The target, an ACT domain-containing protein from the Telluria group, has this sequence: MPIPAPPRYSGSMELHEKIFRLRVERDVATATMETVLAVLRRGGLGLHSLSMAPGRHGVDVHVRVQADAPEPLLLCRLRLCNIIGVLKIRELPSAPDRRT

The starting design, a 93-residue minibinder, has this sequence: EKKIKAIPKEQIFDDAIELLIKLFDYFPEYEFYVYFPEKEGEKIKIKVGDLTLELQYIDDGEGWTLYFKNASDKDKAKFKKVLKENNFKIKIA

The two are predicted to dock like this:
Amino acid sequence: MPIPAPPRYSGSMELHEKIFRLRVERDVATATMETVLAVLRRGGLGLHSLSMAPGRHGVDVHVRVQADAPEPLLLCRLRLCNIIGVLKIRELPSAPDRRT
Amino acid sequence: EKKIKAIPKEQIFDDAIELLIKLFDYFPEYEFYVYFPEKEGEKIKIKVGDLTLELQYIDDGEGWTLYFKNASDKDKAKFKKVLKENNFKIKIA
């Protein structure tokens, strides 16, 4: 029987985490990032870290986000995918599929 | 007599990001990293190229305070000018 993480009675929360790598269009990077961050805020996600670095074809952005369930992270990926100005999105490995 | 109040994650998110975006507009060749604290009241760490900054909210009438960790006086002055020109409500420690 596949069993998720132990019940919350252990006093620790089940932490789900993902790292999204975005390529953001340079000419609209500021407005695009405001939209990205609004999506993260609306999803109720914890933001662990954010990086922005200039790249050849846009701005490379990494966001490391956390939630207490997997569904908000899945929805977040779908919403980020639809943002005009986000040219590419890739999910990076953030945690193995393994109970803690 | 004020209680020290933890900043909601949404407010920390908005304030730090507004600063980051403005700095990115001013210094587009720099790499930027922002690390948000797990505990409320702790400092947000911001790396801009080789510079390390820290941002802390103090809910006792001071608001946001920016700390320079390894900046020269010249770099500090440059950042202070940018913050003033963009009307950031940030106290520089």
């Amino acid at each position: 029987m596949p069993i998720p993480a132990p019940p919350r009675y252990s006093g620790s929360m089940e932490l789900h985490e993902k790292i999204f790598r975005l390529r953001v269009e340079r000419d609209v990077a500021t407005a695009t990032m405001e939209t990205v961050l609004a999506v993260l805020r609306r999803g109720g996600l914890g933001l662990h870290s954010l990086s922005m670095a200039p790249g050849r074809h846009g701005v490379d952005v990494h966001v490391r986000v956390q939630a207490d369930a997997p569904e908000p992270l899945l929805l977040c990926r779908l919403r980020l995918c639809n943002i005009i100005g986000v040219l590419k999105i890739r999910e990076l490995p953030s945690a193995p599929d393994r109970r803690t | 007599e004020k209680k020290i109040k933890a900043i909601p994650k949404e407010q920390i998110f908005d304030d730090a990001i507004e600063l980051l975006i403005k700095l990115f507009d001013y210094f587009p060749e720099y790499e930027f990293y922002v690390y948000f604290p797990e505990k409320e009241g702790e400092k947000i760490k911001i790396k801009v190229g080789d510079l390390t900054l820290e941002l802390q909210y103090i809910d006792d009438g001071e608001g946001w305070t920016l700390y320079f960790k390894n900046a020269s006086d010249k770099d500090k002055a440059k950042f202070k000018k940018v913050l003033k020109e963009n009307n950031f409500k940030i106290k520089i420690a």

The site combines a target strand, running from Gly46 to Pro54, with a helix bearing Thr30, Met33, Leu37 and Arg41. The binder's first strand pairs with the target strand through backbone hydrogen bonds, while its first helix lies across both elements. Every structure and binding outcome described here comes from computational prediction, not measurement. Each variant is made from, and compared with, the best design so far, called the reference.

## Tyr33Arg

Binder Tyr33, on the first strand, rests against target Ser51. What does Tyr33Arg do?

The calculation finds little difference, and the starting design remains the reference. Arg33 also rests against Ser51, which suggests that this contact does not require a ring.

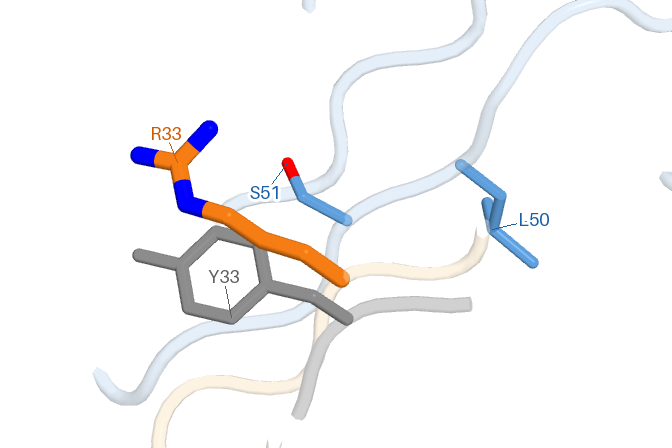
Tyr33Arg beside target Leu50 and Ser51, with the old side chain gray, the new one orange and target residues blue. Dashes in these pictures mark polar contacts in a single prediction; only those that persist from model to model count as bonds in the text.

## Phe24Tyr/Glu29Leu

Phe24, in the binder helix, contacts target Met52 and Val59, while loop residue Glu29 grazes target Pro54. How does Phe24Tyr/Glu29Leu fare?

The pair is predicted to impair binding. Both positions keep their partners, but binder Tyr35 loses target Ser49. A hydroxyl may be unwelcome among nonpolar side chains, though either replacement could be responsible.

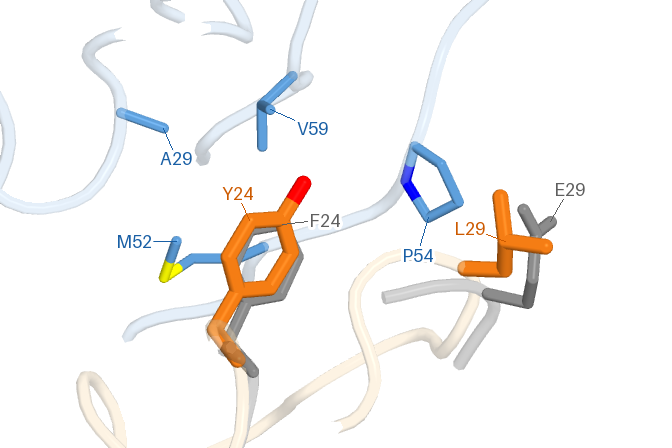
Phe24Tyr/Glu29Leu with target Ala29, Met52, Pro54 and Val59.

## Phe32Glu

Binder strand residue Phe32 forms a backbone hydrogen bond with target Met52. Does changing its side chain, as in Phe32Glu, matter?

The replacement is computed to be strongly unfavorable. No reliable bound arrangement emerges, so there are no new contacts to read. Perhaps the ring supports the binder's own fold in a way that a carboxylate cannot.

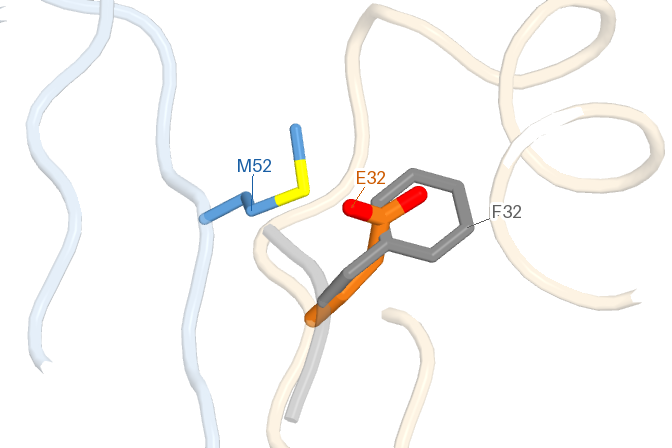
Phe32Glu overlaid on the earlier design's pose, beside target Met52.

## Phe24Lys

What happens when Phe24Lys puts a flexible, charged side chain where the binder's ring meets target Met52 and Val59?

The calculation strongly disfavors it. Lys24 retains Met52 but loses Val59. The likely cost is weaker packing, together with a charge drawn out of water toward a hydrophobic patch.

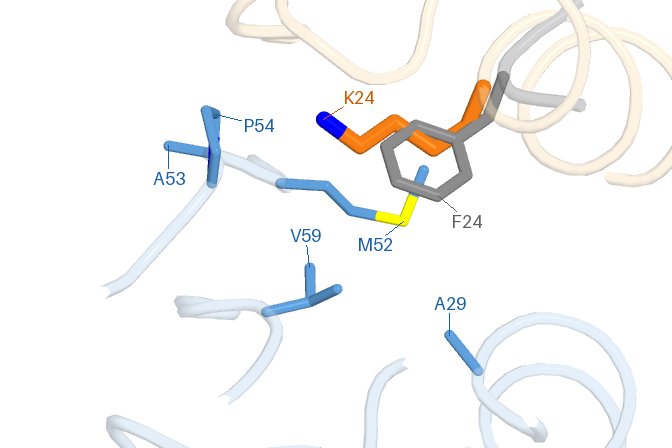
Phe24Lys among target Ala29, Met52, Ala53, Pro54 and Val59.

## Val34Leu

Val34, on the binder strand, pairs backbone to backbone with target Leu50. What comes of the extra carbon in Val34Leu?

It is predicted to improve binding, and this variant becomes the reference. Leu34 keeps the hydrogen bond and now also nestles against Leu50. Its longer reach probably adds hydrophobic contact without disturbing the strand pairing.

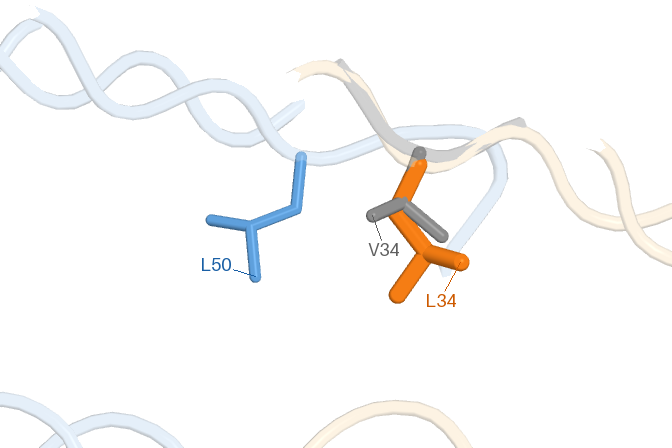
Val34Leu opposite target Leu50.

## Glu10Trp/Glu29Leu

Binder helix residue Glu10 lies against target Arg41, and Glu29 only brushes target Pro54. What if Glu10Trp/Glu29Leu makes both acids hydrophobic?

The combination is computed to be unfavorable. Trp10 reaches target Leu40, Arg41 and Leu47 and hydrogen-bonds to the Leu45 backbone, while Leu29 stays peripheral. However, the binder shifts, and its Asp14 stops packing against Arg41. Removing an acid near that arginine may outweigh the added contacts, although the two replacements cannot be separated.

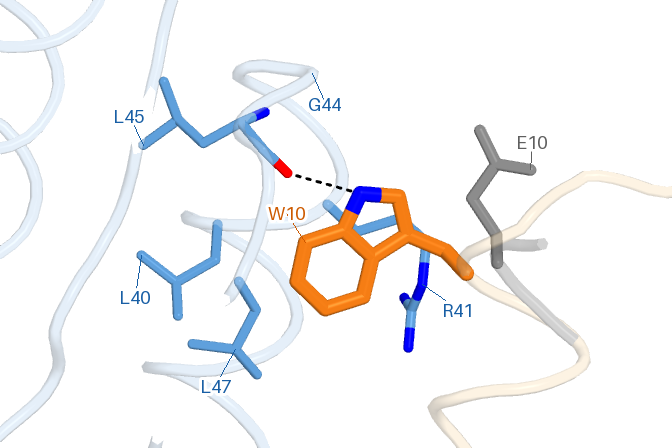
Glu10Trp with target Leu40, Arg41, Gly44, Leu45 and Leu47.

## Tyr30His

In the binder loop before the strand, Tyr30 makes glancing contact with target Met52, Ala53 and Pro54. How does Tyr30His compare?

It is disfavored by the calculation. His30 still skims Met52 and Pro54 but no longer Ala53. So faint a change in contacts does not explain the result.

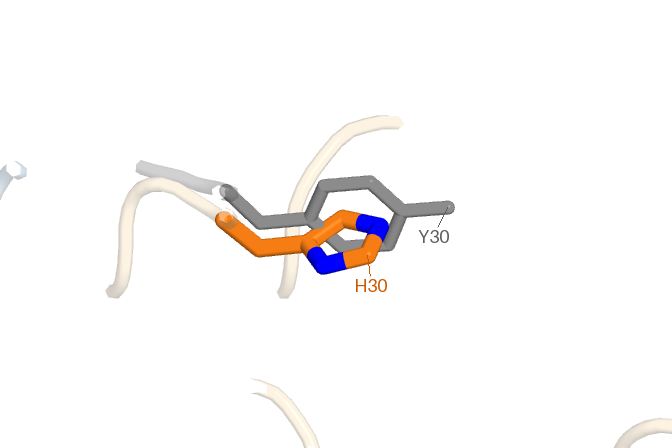
Tyr30His, with no target residue near enough to be drawn.

## Ile21Thr/Leu34Ala

Binder Ile21 leans from its helix onto target Thr30 and Met33, and Leu34 sits against target Leu50. What follows when Ile21Thr/Leu34Ala shrinks both?

This variant is predicted to impair binding. Thr21 loses Met33, and Ala34 keeps only the backbone hydrogen bond. Binder Leu20 also leaves Leu50, although Phe13 gains target Leu37 and Leu47. Thinner hydrophobic cover over Met33 and Leu50 is a plausible cause.

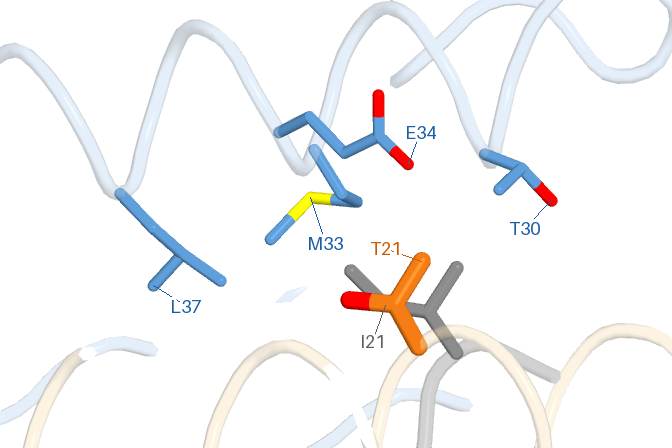
Ile21Thr facing target Thr30, Met33, Glu34 and Leu37.

## Glu31Asp/Phe36Leu

In the loops flanking the binder strand, Glu31 touches target Ala53, while Phe36 contacts target Leu47 and bonds to the His48 backbone. What is the effect of Glu31Asp/Phe36Leu?

The calculation disfavors the pair. Those contacts survive, but the binder moves, its Phe13 gaining Leu47 and its Leu20 losing target Leu50. The smaller side chains may seat it less well, though neither is tested alone.

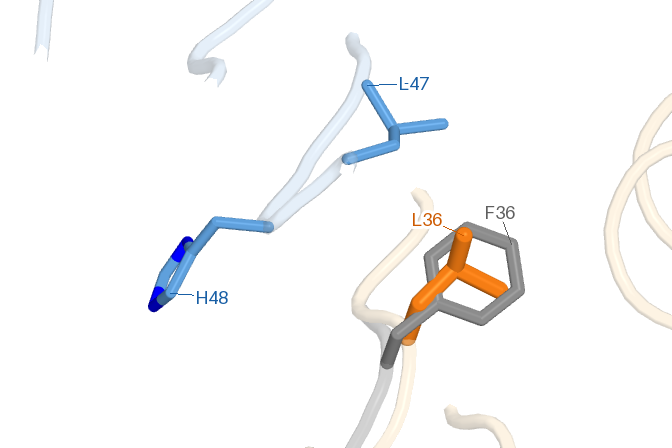
Phe36Leu beside target Leu47 and His48.

## Tyr33Lys

In the current reference, binder Tyr33 only grazes target Leu50 and Ser51. Where does Tyr33Lys lead?

The replacement is computed to be unfavorable. Lys33 settles against Ser51, while binder Asp14 loses its packing with target Arg41. Arginine was tolerated here in the starting design, so positive charge alone is an unlikely explanation, and the local contacts offer no other.

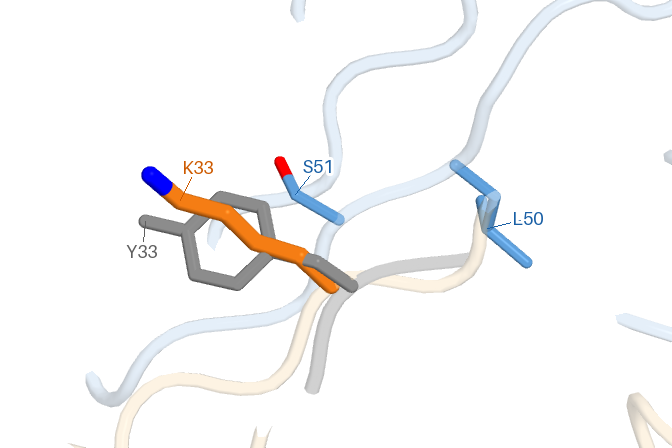
Tyr33Lys next to target Leu50 and Ser51.

## Glu29Leu/Phe32Asp

Binder Glu29 sits at the fringe near target Pro54, and Phe32 pairs with the backbone of target Met52. What should we expect from Glu29Leu/Phe32Asp?

It is predicted to impair binding severely. The binder cannot be placed with confidence. The resemblance to Phe32Glu points to the acid replacing the ring, though Leu29 may contribute.

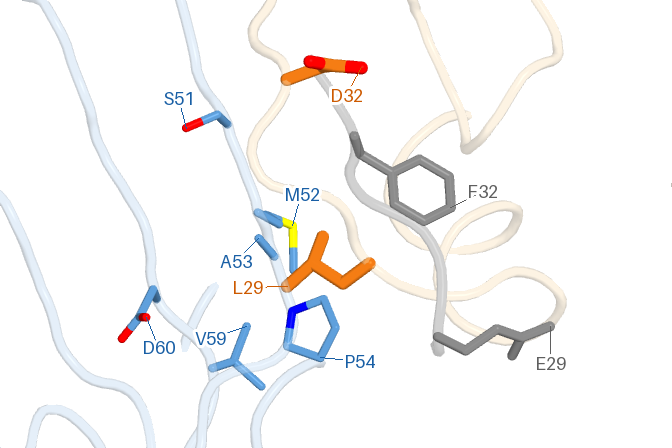
Glu29Leu/Phe32Asp overlaid on the earlier design's pose, near target Ser51 to Pro54, Val59 and Asp60.

## Phe24Met/Glu31Trp

Binder Phe24 covers target Met52 and Val59, and Glu31 meets target Ala53. What if Phe24Met/Glu31Trp removes an aromatic side chain from the helix and adds one to the loop?

The calculation favors this variant, which becomes the reference, with Leu34 retained. Met24 keeps the old partners and adds target Ala53 and Pro54. Trp31 spreads over target Ser51, Met52, Ala53, Asp60 and His62.

The binder also shifts, bringing its Lys2 onto target Leu15 and its Ile4 onto target Gln66 and Ala67. In exchange, Asp14 gives up its salt bridge and packing with target Arg41, and Ile17 leaves target Leu37. A flexible nonpolar chain and a broad indole probably fit this end of the sheet better, but the credit belongs to the pair.

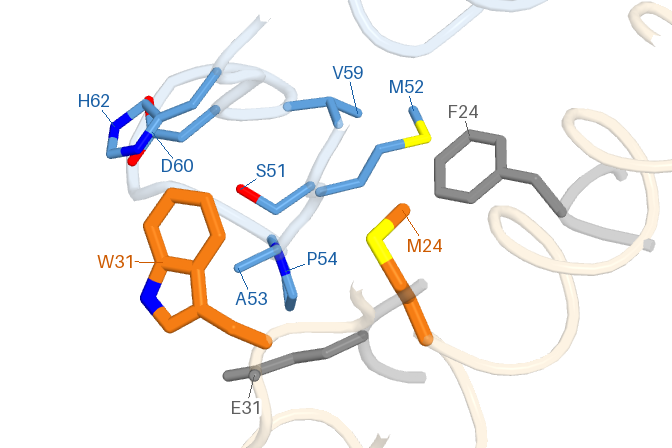
Phe24Met/Glu31Trp with target Ser51 to Pro54, Val59, Asp60 and His62.

## Phe32Met

Binder Phe32 still shares a backbone hydrogen bond with target Met52. How does a nonpolar replacement, Phe32Met, behave?

It is computed to be highly unfavorable. The bond persists, yet binder Lys2 loses target Leu15 and binder Pro8 loses target Leu37. Hydrophobicity alone seems insufficient, and the ring's shape may matter for internal packing that the interface contacts do not reveal.

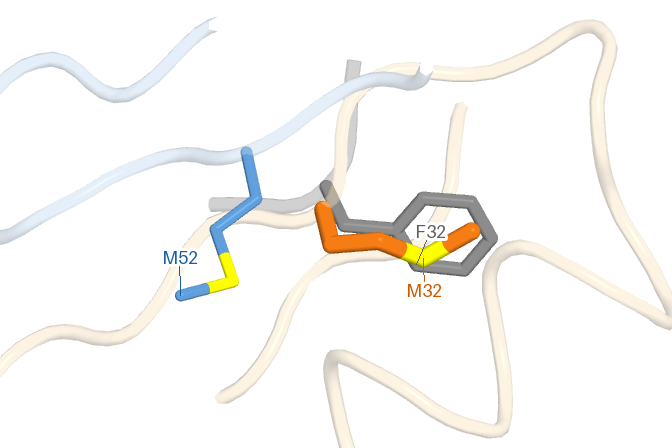
Phe32Met beside target Met52.

## Ile17Val/Tyr35Glu

Ile17, in the binder helix, touches target Met33, Leu50 and Met52, while strand residue Tyr35 lies over target His48 and Ser49. What does Ile17Val/Tyr35Glu bring?

Predicted binding is essentially unchanged, and the reference stands. Val17 keeps only Met33, and Glu35 retains both partners. Binder Tyr33 gains Ser49 and Phe36 gains a backbone hydrogen bond with His48, so gains may offset losses.

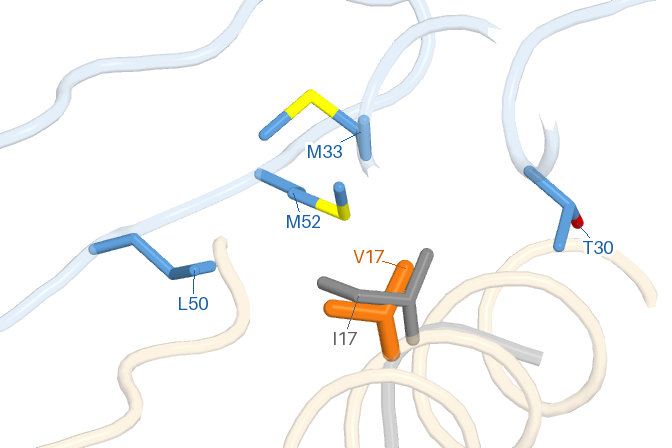
Ile17Val with target Thr30, Met33, Leu50 and Met52.

## Phe13Tyr

Binder helix residue Phe13 sits among target Met33, Leu37, Leu47 and Leu50. What does the hydroxyl added by Phe13Tyr do?

The calculation disfavors it heavily. Tyr13 retains only Leu47, and the binder shifts. Its Lys2 and Ile4 lose target Leu15, Gln66 and Ala67, although Phe36 gains a backbone bond with target His48. This nonpolar groove probably offers the hydroxyl no partner to replace water.

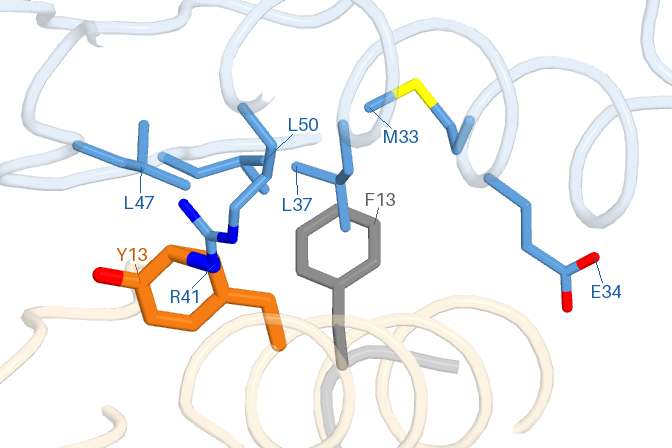
Phe13Tyr amid target Met33, Glu34, Leu37, Arg41, Leu47 and Leu50.

## Glu18Leu

Glu18, in the binder helix, scarcely reaches target Thr30. How does Glu18Leu turn out?

It is predicted to impair binding greatly. Leu18 is just as peripheral, so local contacts do not explain this. Farther away, binder Lys2 loses target Leu15, and Lys5 loses target His48 and its backbone bond with Leu47. New contacts from binder Glu10 and Phe36 apparently fail to compensate.

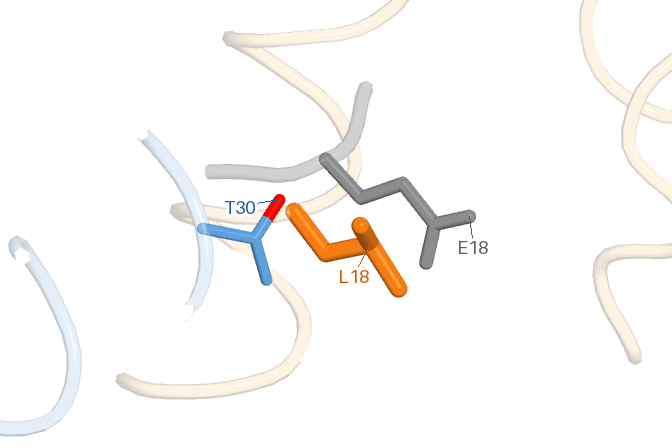
Glu18Leu near target Thr30.

## Phe32Met/Tyr33His

Binder Phe32 pairs with target Met52, and neighboring Tyr33 rests on target Ser51. What results from Phe32Met/Tyr33His?

The pair is computed to be unfavorable, though less so than Phe32Met alone. Met32 keeps the backbone bond, and His33 adds a hydrogen bond to Ser51, which may soften the loss. The binder shifts, gaining contacts through Ile17 and Phe36 while Lys2 and Ile4 lose target Leu15, Gln66 and Ala67.

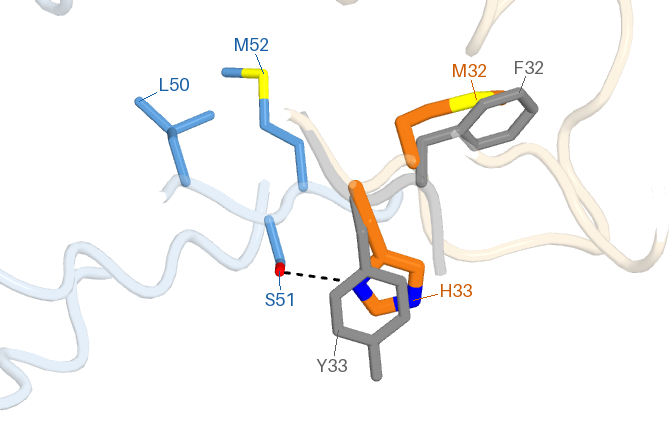
Phe32Met/Tyr33His along target Leu50, Ser51 and Met52.

## Asp25Glu/Phe36Leu

Binder helix residue Asp25 forms a salt bridge with target Arg26, and Phe36 lies against target Leu47. How does Asp25Glu/Phe36Leu fare?

It is strongly disfavored by the calculation. Glu25 loses the bridge and merely brushes target Thr30, while Leu36 keeps Leu47. The binder moves, restoring Asp14's bridge to target Arg41 and Ile17's contact with target Leu37, but shedding contacts at Lys2 and Ile4. The Arg26 bridge may depend on side-chain length, although Phe36Leu also appears in an earlier disfavored pair.

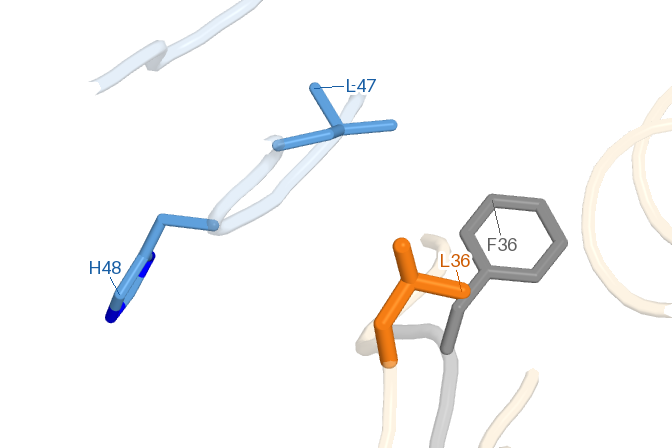
Phe36Leu with target Leu47 and His48.

## What the predictions favor

The best design overall carries Phe24Met/Glu31Trp/Val34Leu and is predicted to bind far better than the start, with a confidently modelled interface.

Its sequence is: EKKIKAIPKEQIFDDAIELLIKLMDYFPEYWFYLYFPEKEGEKIKIKVGDLTLELQYIDDGEGWTLYFKNASDKDKAKFKKVLKENNFKIKIA

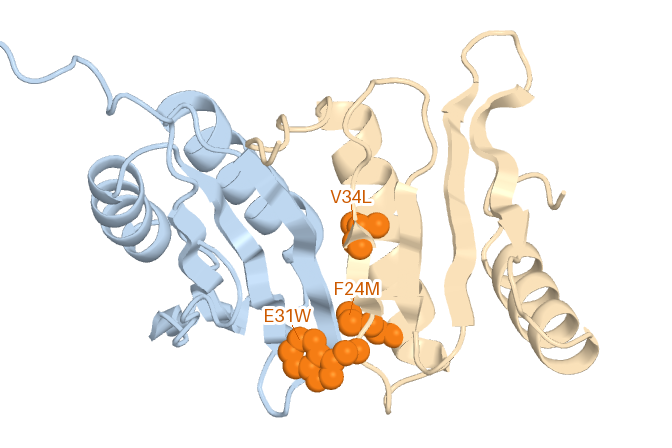
The whole final complex, with the target pale blue, the binder pale orange and side chains that differ from the start as orange spheres.

The predictions favor a binder that extends the target's sheet and covers the adjoining nonpolar groove. Binder positions 32 and 34 pair with the backbones of target Met52 and Leu50. Phenylalanine is preferred at 32 over every alternative tried, and leucine over valine at 34.

Along the binder helix, Phe13, Ile17, Leu20, Ile21 and Met24 supply the hydrophobic face. Flexible Met24 and broad, aromatic Trp31 are favored together around target Met52 and Ala53. At the rim, binder acids Glu10 and Asp25 meet target Arg41 and Arg26, respectively. The binder's N-terminal loop adds further contacts, which several disfavored variants partly lose.

There is some latitude at binder position 33, which accepts arginine, though lysine is disfavored, and in the pair Ile17Val/Tyr35Glu. The predictions argue against a hydroxyl at 13, a charge at 24 or 32, and shrinking 21 and 34 together. They also favor keeping Glu18 and Tyr30, despite how little these touch the target, and perhaps Phe36. A replacement is best judged by the whole predicted interface, since added contacts at one position can accompany losses elsewhere.